The target is an ANR family transcriptional regulator, of which the sequence here may be a single domain. Its binding site is a helical surface where exposed tryptophans and an isoleucine lie among charged side chains.

Target: MKLPFKTNSELAAKEERKKNYQSAYVLWKKASKLTGKEINKHWCISRAEWCQKMHQEEVKLKTRKIYVPH

Starting binder, a 121-residue nanobody: EVQLLESGGGEVQPGGSLRLSCAASGFTVSDRAMSWYRQAPGKQREWVSTILASGSTSYAESVKGRFTISRDNAKNTLYLQMSSLRAEDTAVYYCAATKDSPGSPYPSYYWGQGTLVTVKP

Here is the predicted structure of the unmutated complex.
């Protein structure tokens, strides 16, 4: 039986490696709240922010590509 | 090779100020989450402050309003400006940077050697 923190951080890492950044962000934020160890908590927060940045860049790129001026 | 070299620690009276520096090599400070931690004798290492790659900052409640984390990208250096120092701030202060390990479920940090801050009457 895995601990809730470990389960969520491993899922977050897996989603991040797949480049599913929105899903990874949610899982990293959840994992950050499931640990009492500050080093684990702040690692998860740092990864969540990085995933959020990557998702925002992904959305920006897709918005640019969709725009077709006439 | 990644290295973090802390400096700026020393002895200071209560209410005093110090600025800690963490010179980085082997990576760009703005590309990573950078943090300060501290450890007083006989206690667990305690998180103090983080500056995220985006520039967003956060602080432990015990230092909020007294400490400011910042970075100078031209000098590739992380700073911690400490003001209104108290005896409780006495500790070895460590600089930390996340390793470039995307998708790791476990904390993976580079650490500096630490710099001692002593607040004495």
């Amino acid at each position: 039986m895995k601990l809730p923190f470990k389960t969520n951080s491993e899922l977050a890492a897996k989603e991040e490696r797949k480049k599913n950044y929105q899903s990874a962000y949610v899982l990293w934020k959840k994992a950050s709240k499931l640990t009492g160890k500050e080093i684990n908590k702040h690692w998860c927060i740092s990864r969540a922010e990085w995933c959020q940045k990557m998702h925002q860049e992904e959305v920006k790129l897709k918005t640019r590509k969709i725009y077709v001026p006439h | 090779e990644v290295q973090l070299l802390e400096s700026g620690g020393g002895e200071v009276q209560p209410g005093g100020s110090l600025r800690l520096s963490c010179a980085a090599s082997g990576f760009t400070v703005s590309d990573r989450a950078m943090s300060w931690y501290r450890q007083a004798p006989g206690k667990q290492r305690e998180w103090v402050s983080t500056i995220l790659a985006s520039g967003s900052t956060s602080y432990a409640e015990s230092v909020k309003g007294r400490f400011t984390i910042s970075r100078d990208n031209a000098k590739n250096t992380l700073y911690l400006q400490m003001s209104s120092l108290r005896a409780e701030d006495t500790a070895v202060y460590y600089c930390a940077a996340t390793k470039d390990s995307p998708g790791s479920p476990y904390p993976s940090y580079y650490w500096g050697q630490g710099t001692l801050v002593t607040v004495k009457p």

Residues are numbered sequentially along each chain, not by an antibody scheme. All structures and effects on binding are computed, and none has been tested by experiment.

The binder's CDR3 loop supplies most of the starting interface. Its P105 rests against target S9, E10 and A13, while its T98, P107 and Y109 cover a patch around target I39 and W43. CDR2 reaches target S46 and E49. Each mutant is built on, and compared with, the best design so far, called the incumbent.

## Mutant 1

The L52N+S54R+Y109L variant is predicted to bind about as well as the incumbent. In CDR2, N52 gives up the leucine's packing on target S46 and E49, while R54 turns a hydrogen bond to E49 into a salt bridge. In CDR3, L109 keeps contact with target I39 but loses the tyrosine's hydrogen bonds and its packing on target W43. Gains and losses may cancel, and the starting design stays.

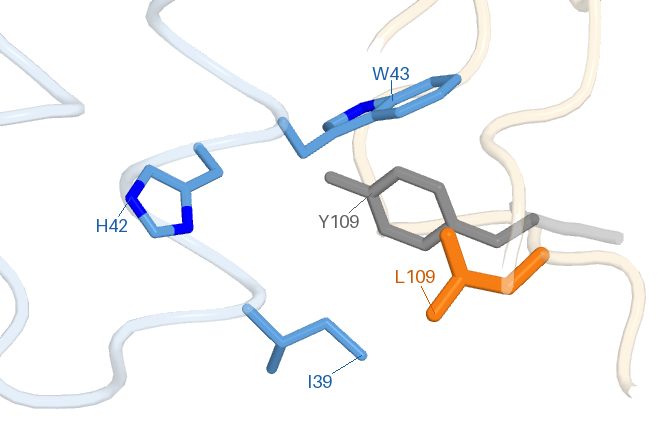
Y109L beside target I39, H42 and W43, with the old side chain gray, the new one orange and target residues blue. Only one of the repeated predictions is pictured each time, with dashes for its possible hydrogen bonds; a bond that most other predictions lack is treated as absent in the text.

## Mutant 2

If S54N+T98V is made, binding is likely to be comparable. Binder N54 still hydrogen-bonds to target E49, and V98, nearly the same shape as threonine, still lies against target W43. The hydroxyl at position 98 thus appears dispensable. Neither replacement is kept.

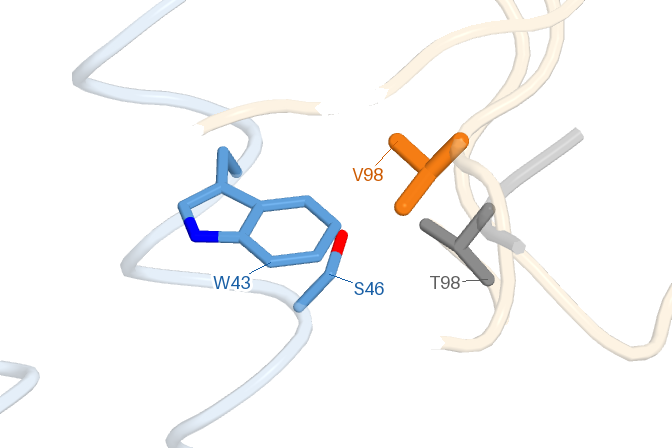
T98V with target W43 and S46.

## Mutant 3

The complex bearing S54Y+Y109I is likely about as tight as the incumbent's. Binder Y54 exchanges the hydrogen bond to target E49 for packing on target K53. Binder I109 retains only the contact with target I39, which suggests that the tyrosine's hydrogen bonds are not essential. The incumbent stands.

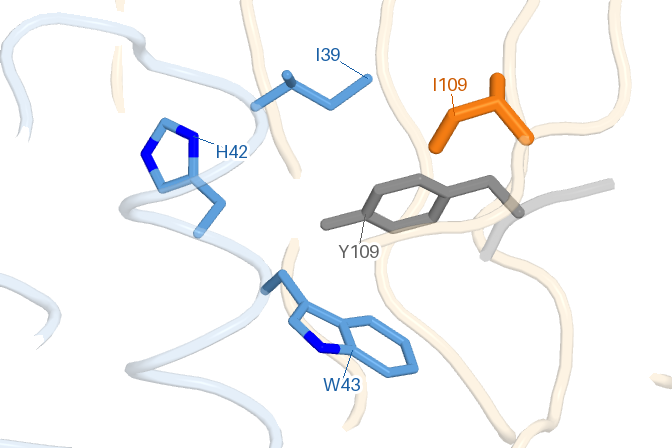
Y109I with target I39, H42 and W43.

## Mutant 4

For binding, A53P+T98L+Y109D is predicted to be detrimental, and it is dropped. The mutant cannot be placed reliably on the target, so its contacts are unknown. Aspartate may be a poor substitute where binder Y109 covers target I39 and W43, but proline in CDR2 or the altered branching at position 98 could also be responsible.

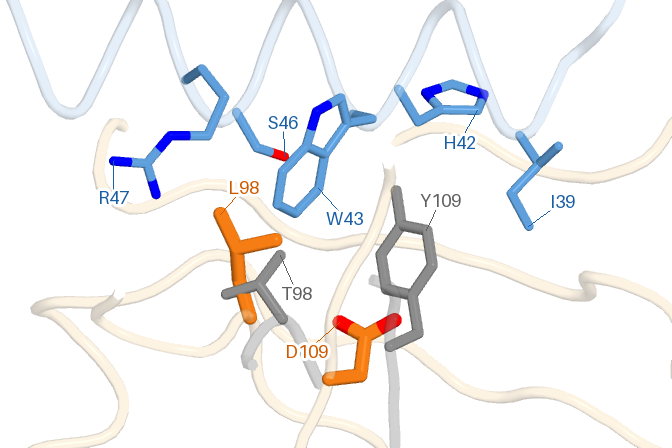
T98L+Y109D with target I39, H42, W43, S46 and R47.

## Mutant 5

Given S104Y+S108F, predicted binding stays level. Binder residue 104 bonds to target W43 through its backbone, which tyrosine does as well as serine. Binder F108 packs against that tryptophan, which serine only grazes, but neighboring Y109 loses its hydrogen bond to the backbone of target I39. The pair is not carried forward.

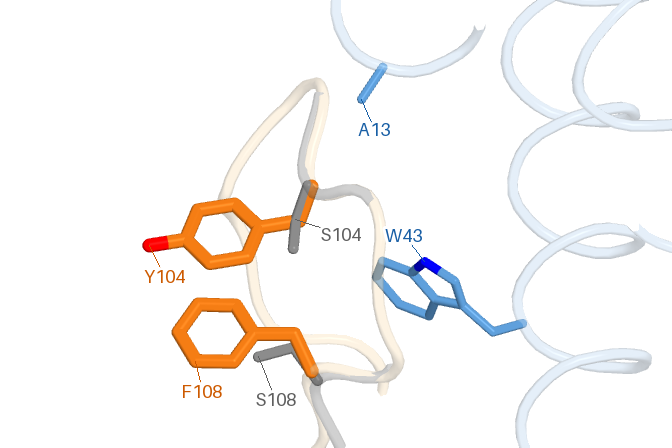
S104Y+S108F with target A13 and W43.

## Mutant 6

The G103W+P105H variant is predicted to be a weaker binder than the incumbent and is discarded. In the incumbent, the backbone of G103 bonds to target E16 and R17, and P105 sits against target S9, E10 and A13. The mutant has no dependable bound structure. Two large rings may not fit where CDR3 approaches the helix so closely.

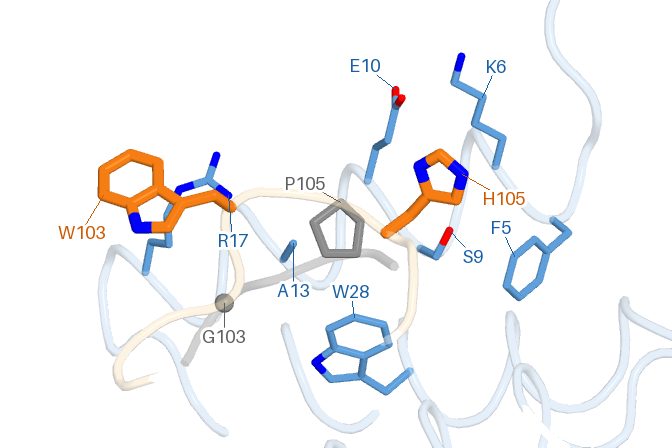
G103W+P105H with target F5, K6, S9, E10, A13, R17 and W28.

## Mutant 7

If S54N+T98W is made, binding is likely to be poorer, so the incumbent stays. The bound arrangement is uncertain, but mutant 2 offers a control, since it also carries S54N and differs only in having valine at 98. The loss therefore points to tryptophan, plausibly too large for the space beside target W43.

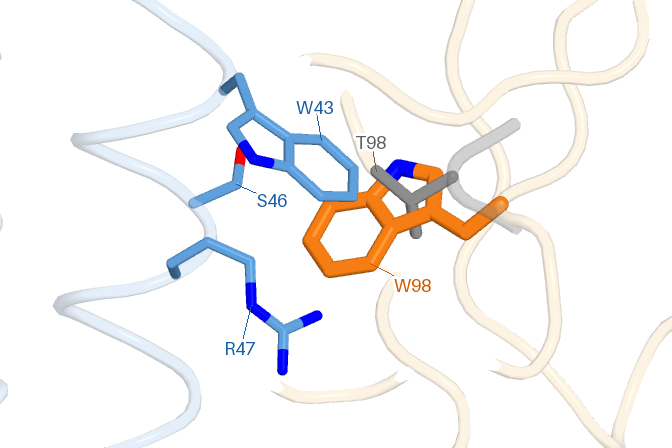
T98W with target W43, S46 and R47.

## Mutant 8

The complex bearing A33K+S108K+Y109T is likely much looser than the incumbent's, and the set is rejected. No trustworthy placement emerges. Long, charged lysines replace small binder residues at the edges of target S46 and W43, while threonine removes the ring covering target I39 and W43. Any of these could contribute.

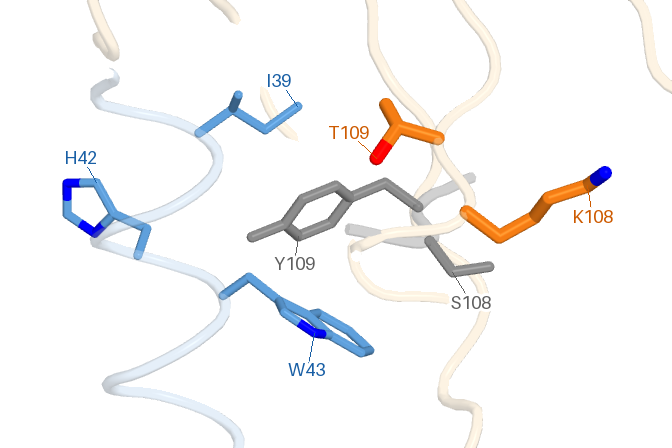
S108K+Y109T with target I39, H42 and W43.

## Mutant 9

For binding, T98I+G103A is predicted to be strongly beneficial. Where threonine lies against target W43, I98 reaches target S46 and W50. CDR1 also engages: its R32 packs on target W50, its A33 meets target S46, and the backbone of its D31 bonds to target K53. Binder A103, meanwhile, loses the glycine's backbone bonds to target E16 and R17.

Isoleucine keeps threonine's branching near the backbone while adding nonpolar surface, which may help seat both loops, although the two replacements are not tested separately. This mutant becomes the incumbent.

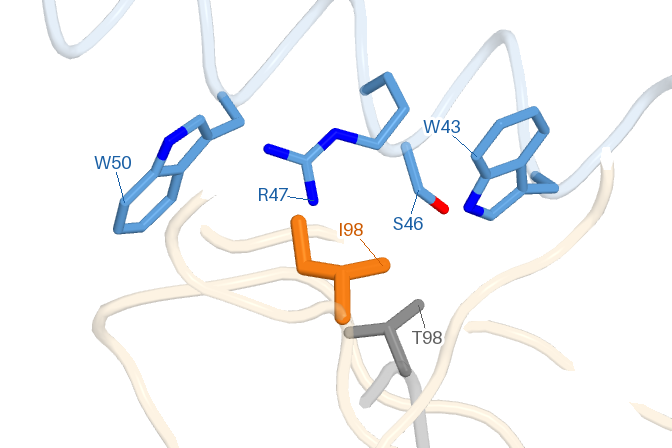
T98I with target W43, S46, R47 and W50.

## Mutant 10

Given D31E+S58G+P107G, predicted binding drops, and the set is not kept. Glycine at binder position 107 loses all of the proline's packing on target I39, N40 and W43, and probably makes the loop more flexible. Binder E31 also loses the backbone bond to target K53. Binder S58 has only a marginal contact with target H42 to give up.

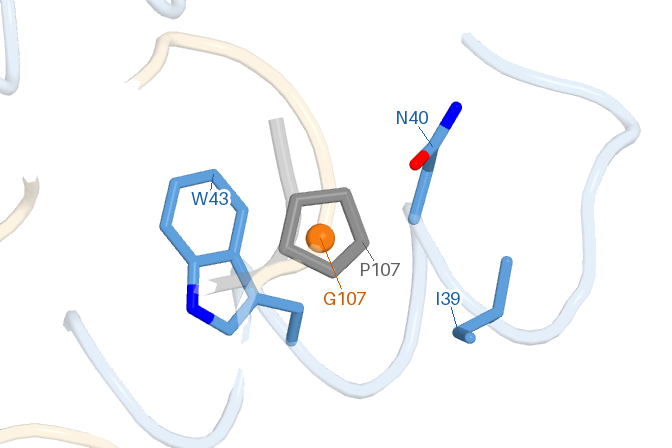
P107G with target I39, N40 and W43.

## Mutant 11

The D100E+P102S+Y109I variant is predicted to be a far weaker binder and is set aside. In the incumbent, D100 makes backbone bonds to target R47 and W50, and P102 nestles against target A13, E16 and W28. The new contacts cannot be assigned. Because Y109I is tolerated in mutant 3, though in another background, suspicion leans toward the other two replacements, particularly the loss of the rigid proline.

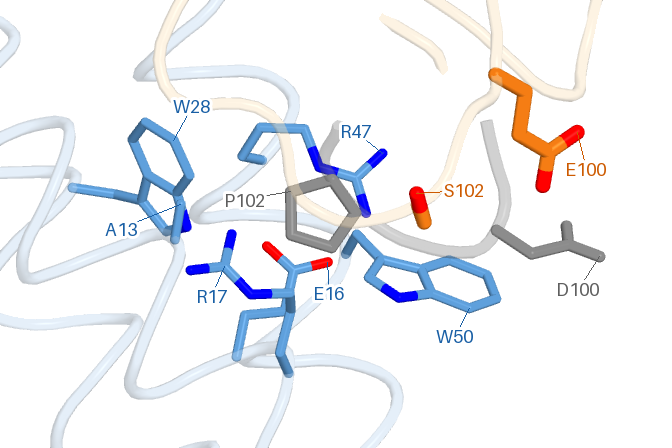
D100E+P102S with target A13, E16, R17, W28, R47 and W50.

## Mutant 12

If A53Q+S108F is made, binding is likely to be much poorer. Binder Q53 keeps the backbone bond to target E49, and F108, like serine, only brushes target W43. Elsewhere, binder R32 and I98 leave target W50 and binder D31 releases target K53, although A103 in CDR3 gains contacts. The longer glutamine may displace neighboring loops, since S108F is tolerated in mutant 5. The incumbent is retained.

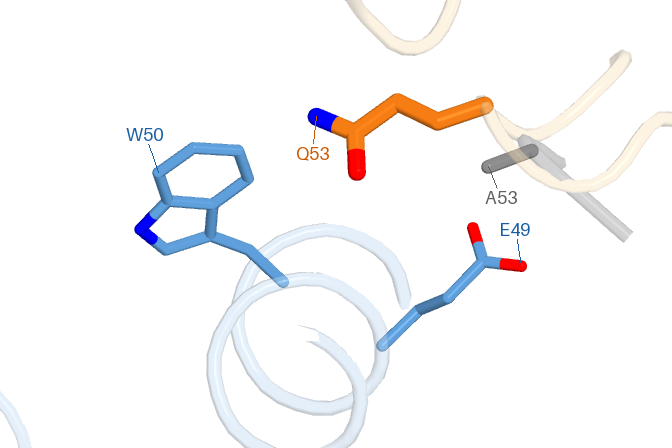
A53Q with target E49 and W50.

## Mutant 13

The complex bearing Y106D+Y109H is likely no different in strength from the incumbent's. Binder D106 gives up the tyrosine's packing on target F5, while H109 keeps a ring against target W43. The F5 contact seems to matter little. Neither replacement is adopted.

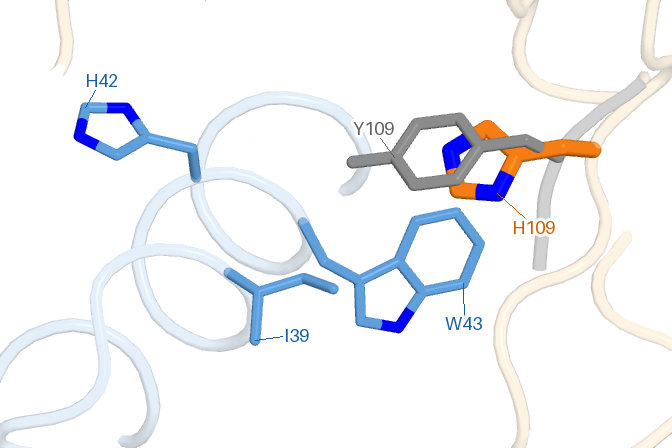
Y109H with target I39, H42 and W43.

## Mutant 14

For binding, L52V+Y106L is predicted to be severely detrimental, and the pair is dropped. Binder V52 still touches target E49, and L106 trades packing on target F5 for a backbone bond to target W43. Backbone bonds from binder A53 to target E49 and from binder D100 to target W50 disappear, while binder A103 gains contacts. These mixed changes do not readily explain so large a loss.

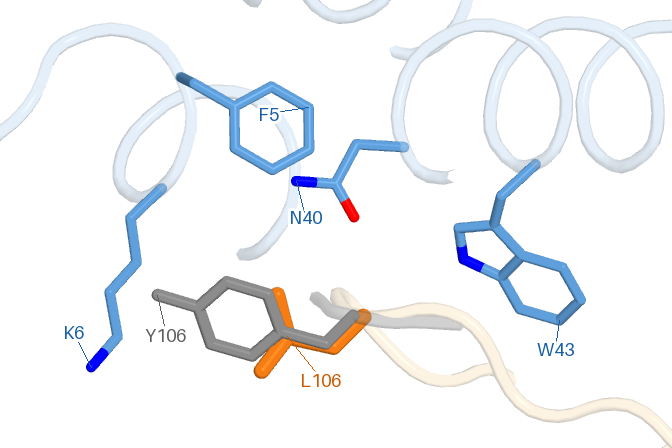
Y106L with target F5, K6, N40 and W43.

## Mutant 15

Given A53S+K99R+D100L, predicted binding rises. In CDR2, S53 keeps the backbone bond to target E49 and adds another through its small hydroxyl side chain. In CDR3, R99 and L100 preserve their backbone bonds to target R47, and leucine packs on target W50 in place of the aspartate's backbone bond to it. Covering a tryptophan with a nonpolar group is a plausible gain, but the credit cannot be divided. All three replacements enter the incumbent.

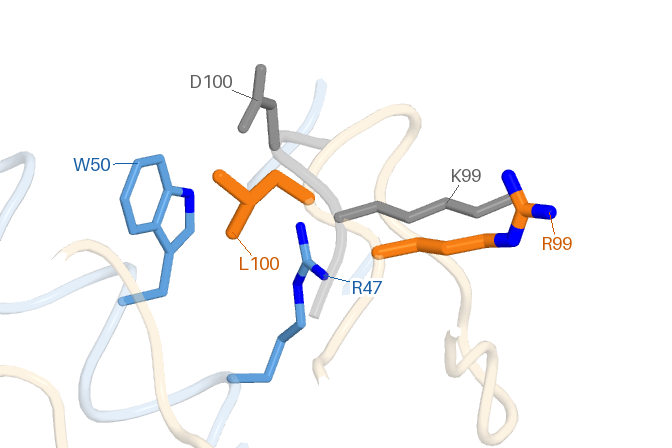
K99R+D100L with target R47 and W50.

## Mutant 16

The S104L+Y109L variant is predicted to be a stronger binder than the incumbent, and takes its place. Binder L104 keeps the backbone bond to target W43, and L109 covers target I39 and W43 as tyrosine does. No new contact accounts for the gain, and binder Y106 even loses a hydrogen bond to target E10. The leucines may simply fit this nonpolar region better, though Y109L brings no net gain with its partners in mutant 1.

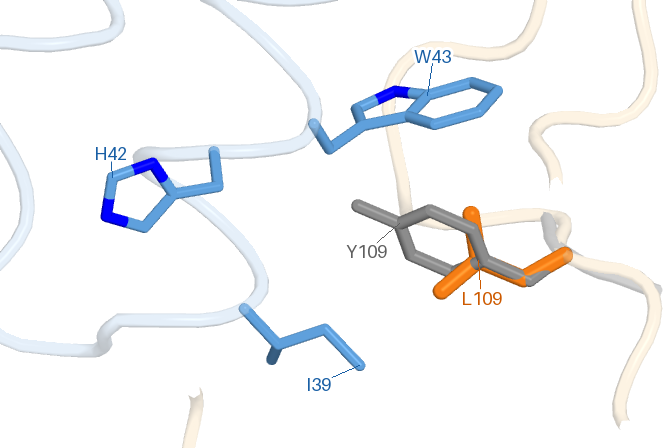
Y109L with target I39, H42 and W43.

## Mutant 17

If S53V+P105R is made, binding is likely to be much poorer. Binder R105 forms a salt bridge with target E10, but approaches the like charge of target K6 and loses the proline's packing on target A13 and backbone bond to target S9. Binder V53 keeps its backbone bond to target E49. The arginine seems the likelier culprit, and neither replacement is kept.

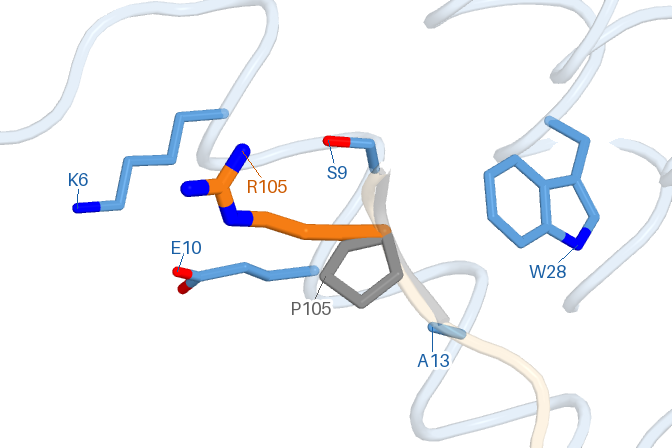
P105R with target K6, S9, E10, A13 and W28.

## Mutant 18

The complex bearing L52E+S58K+A103G is likely looser than the incumbent's. Binder G103 regains a backbone bond to target E16, and K58 reaches target I45. Binder E52 hydrogen-bonds to target S46 but places a negative charge beside target E49, and CDR1 loses contacts with target S46 and K53. Repulsion and these losses may outweigh the additions. The incumbent stays.

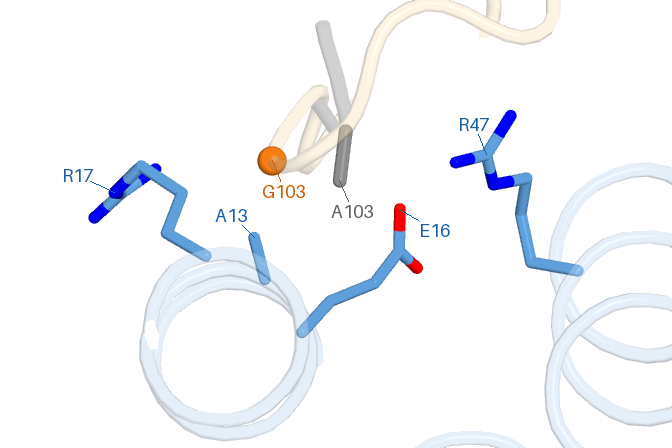
A103G with target A13, E16, R17 and R47.

## The resulting design

The best design is mutant 16, which carries A53S+T98I+K99R+D100L+G103A+S104L+Y109L. Its interface is modeled with confidence, and it is predicted to bind far better than the starting nanobody.

Final binder: EVQLLESGGGEVQPGGSLRLSCAASGFTVSDRAMSWYRQAPGKQREWVSTILSSGSTSYAESVKGRFTISRDNAKNTLYLQMSSLRAEDTAVYYCAAIRLSPALPYPSLYWGQGTLVTVKP

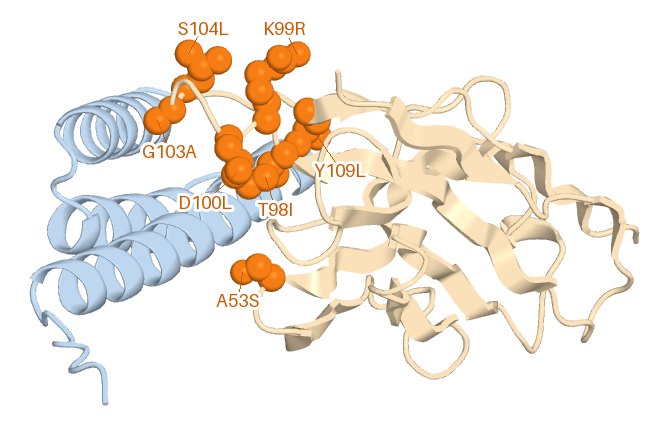
The whole final complex, with the target pale blue, the binder pale orange and side chains that differ from the start as orange spheres.

The predictions favor nonpolar cover for target I39, W43 and W50. Binder P107 and L109 span the first two, helped at I39 by framework Y37 and W111. Binder I98 lies against target W43 and S46, and L100 against target W50. Medium-sized aliphatic side chains appear to suit positions 98, 100 and 109, although each is favored as part of a combination.

Backbone hydrogen bonds secure the rest, linking binder 99 and 100 to target R47, binder 104 and 106 to target W43, binder 53 and 54 to target E49, and binder 31 to target K53. The favored designs have small residues at binder positions 53 and 103 and retain the prolines at 102, 105 and 107, whereas positions 54 and 104 accept varied side chains.

The predictions argue against tryptophan at binder position 98 and, less directly, against bulk at 33, 53 or 103 and against replacing those prolines. They also disfavor designs that put an acid beside target E49 or a base beside target K6, even when that residue gains a hydrogen bond or salt bridge.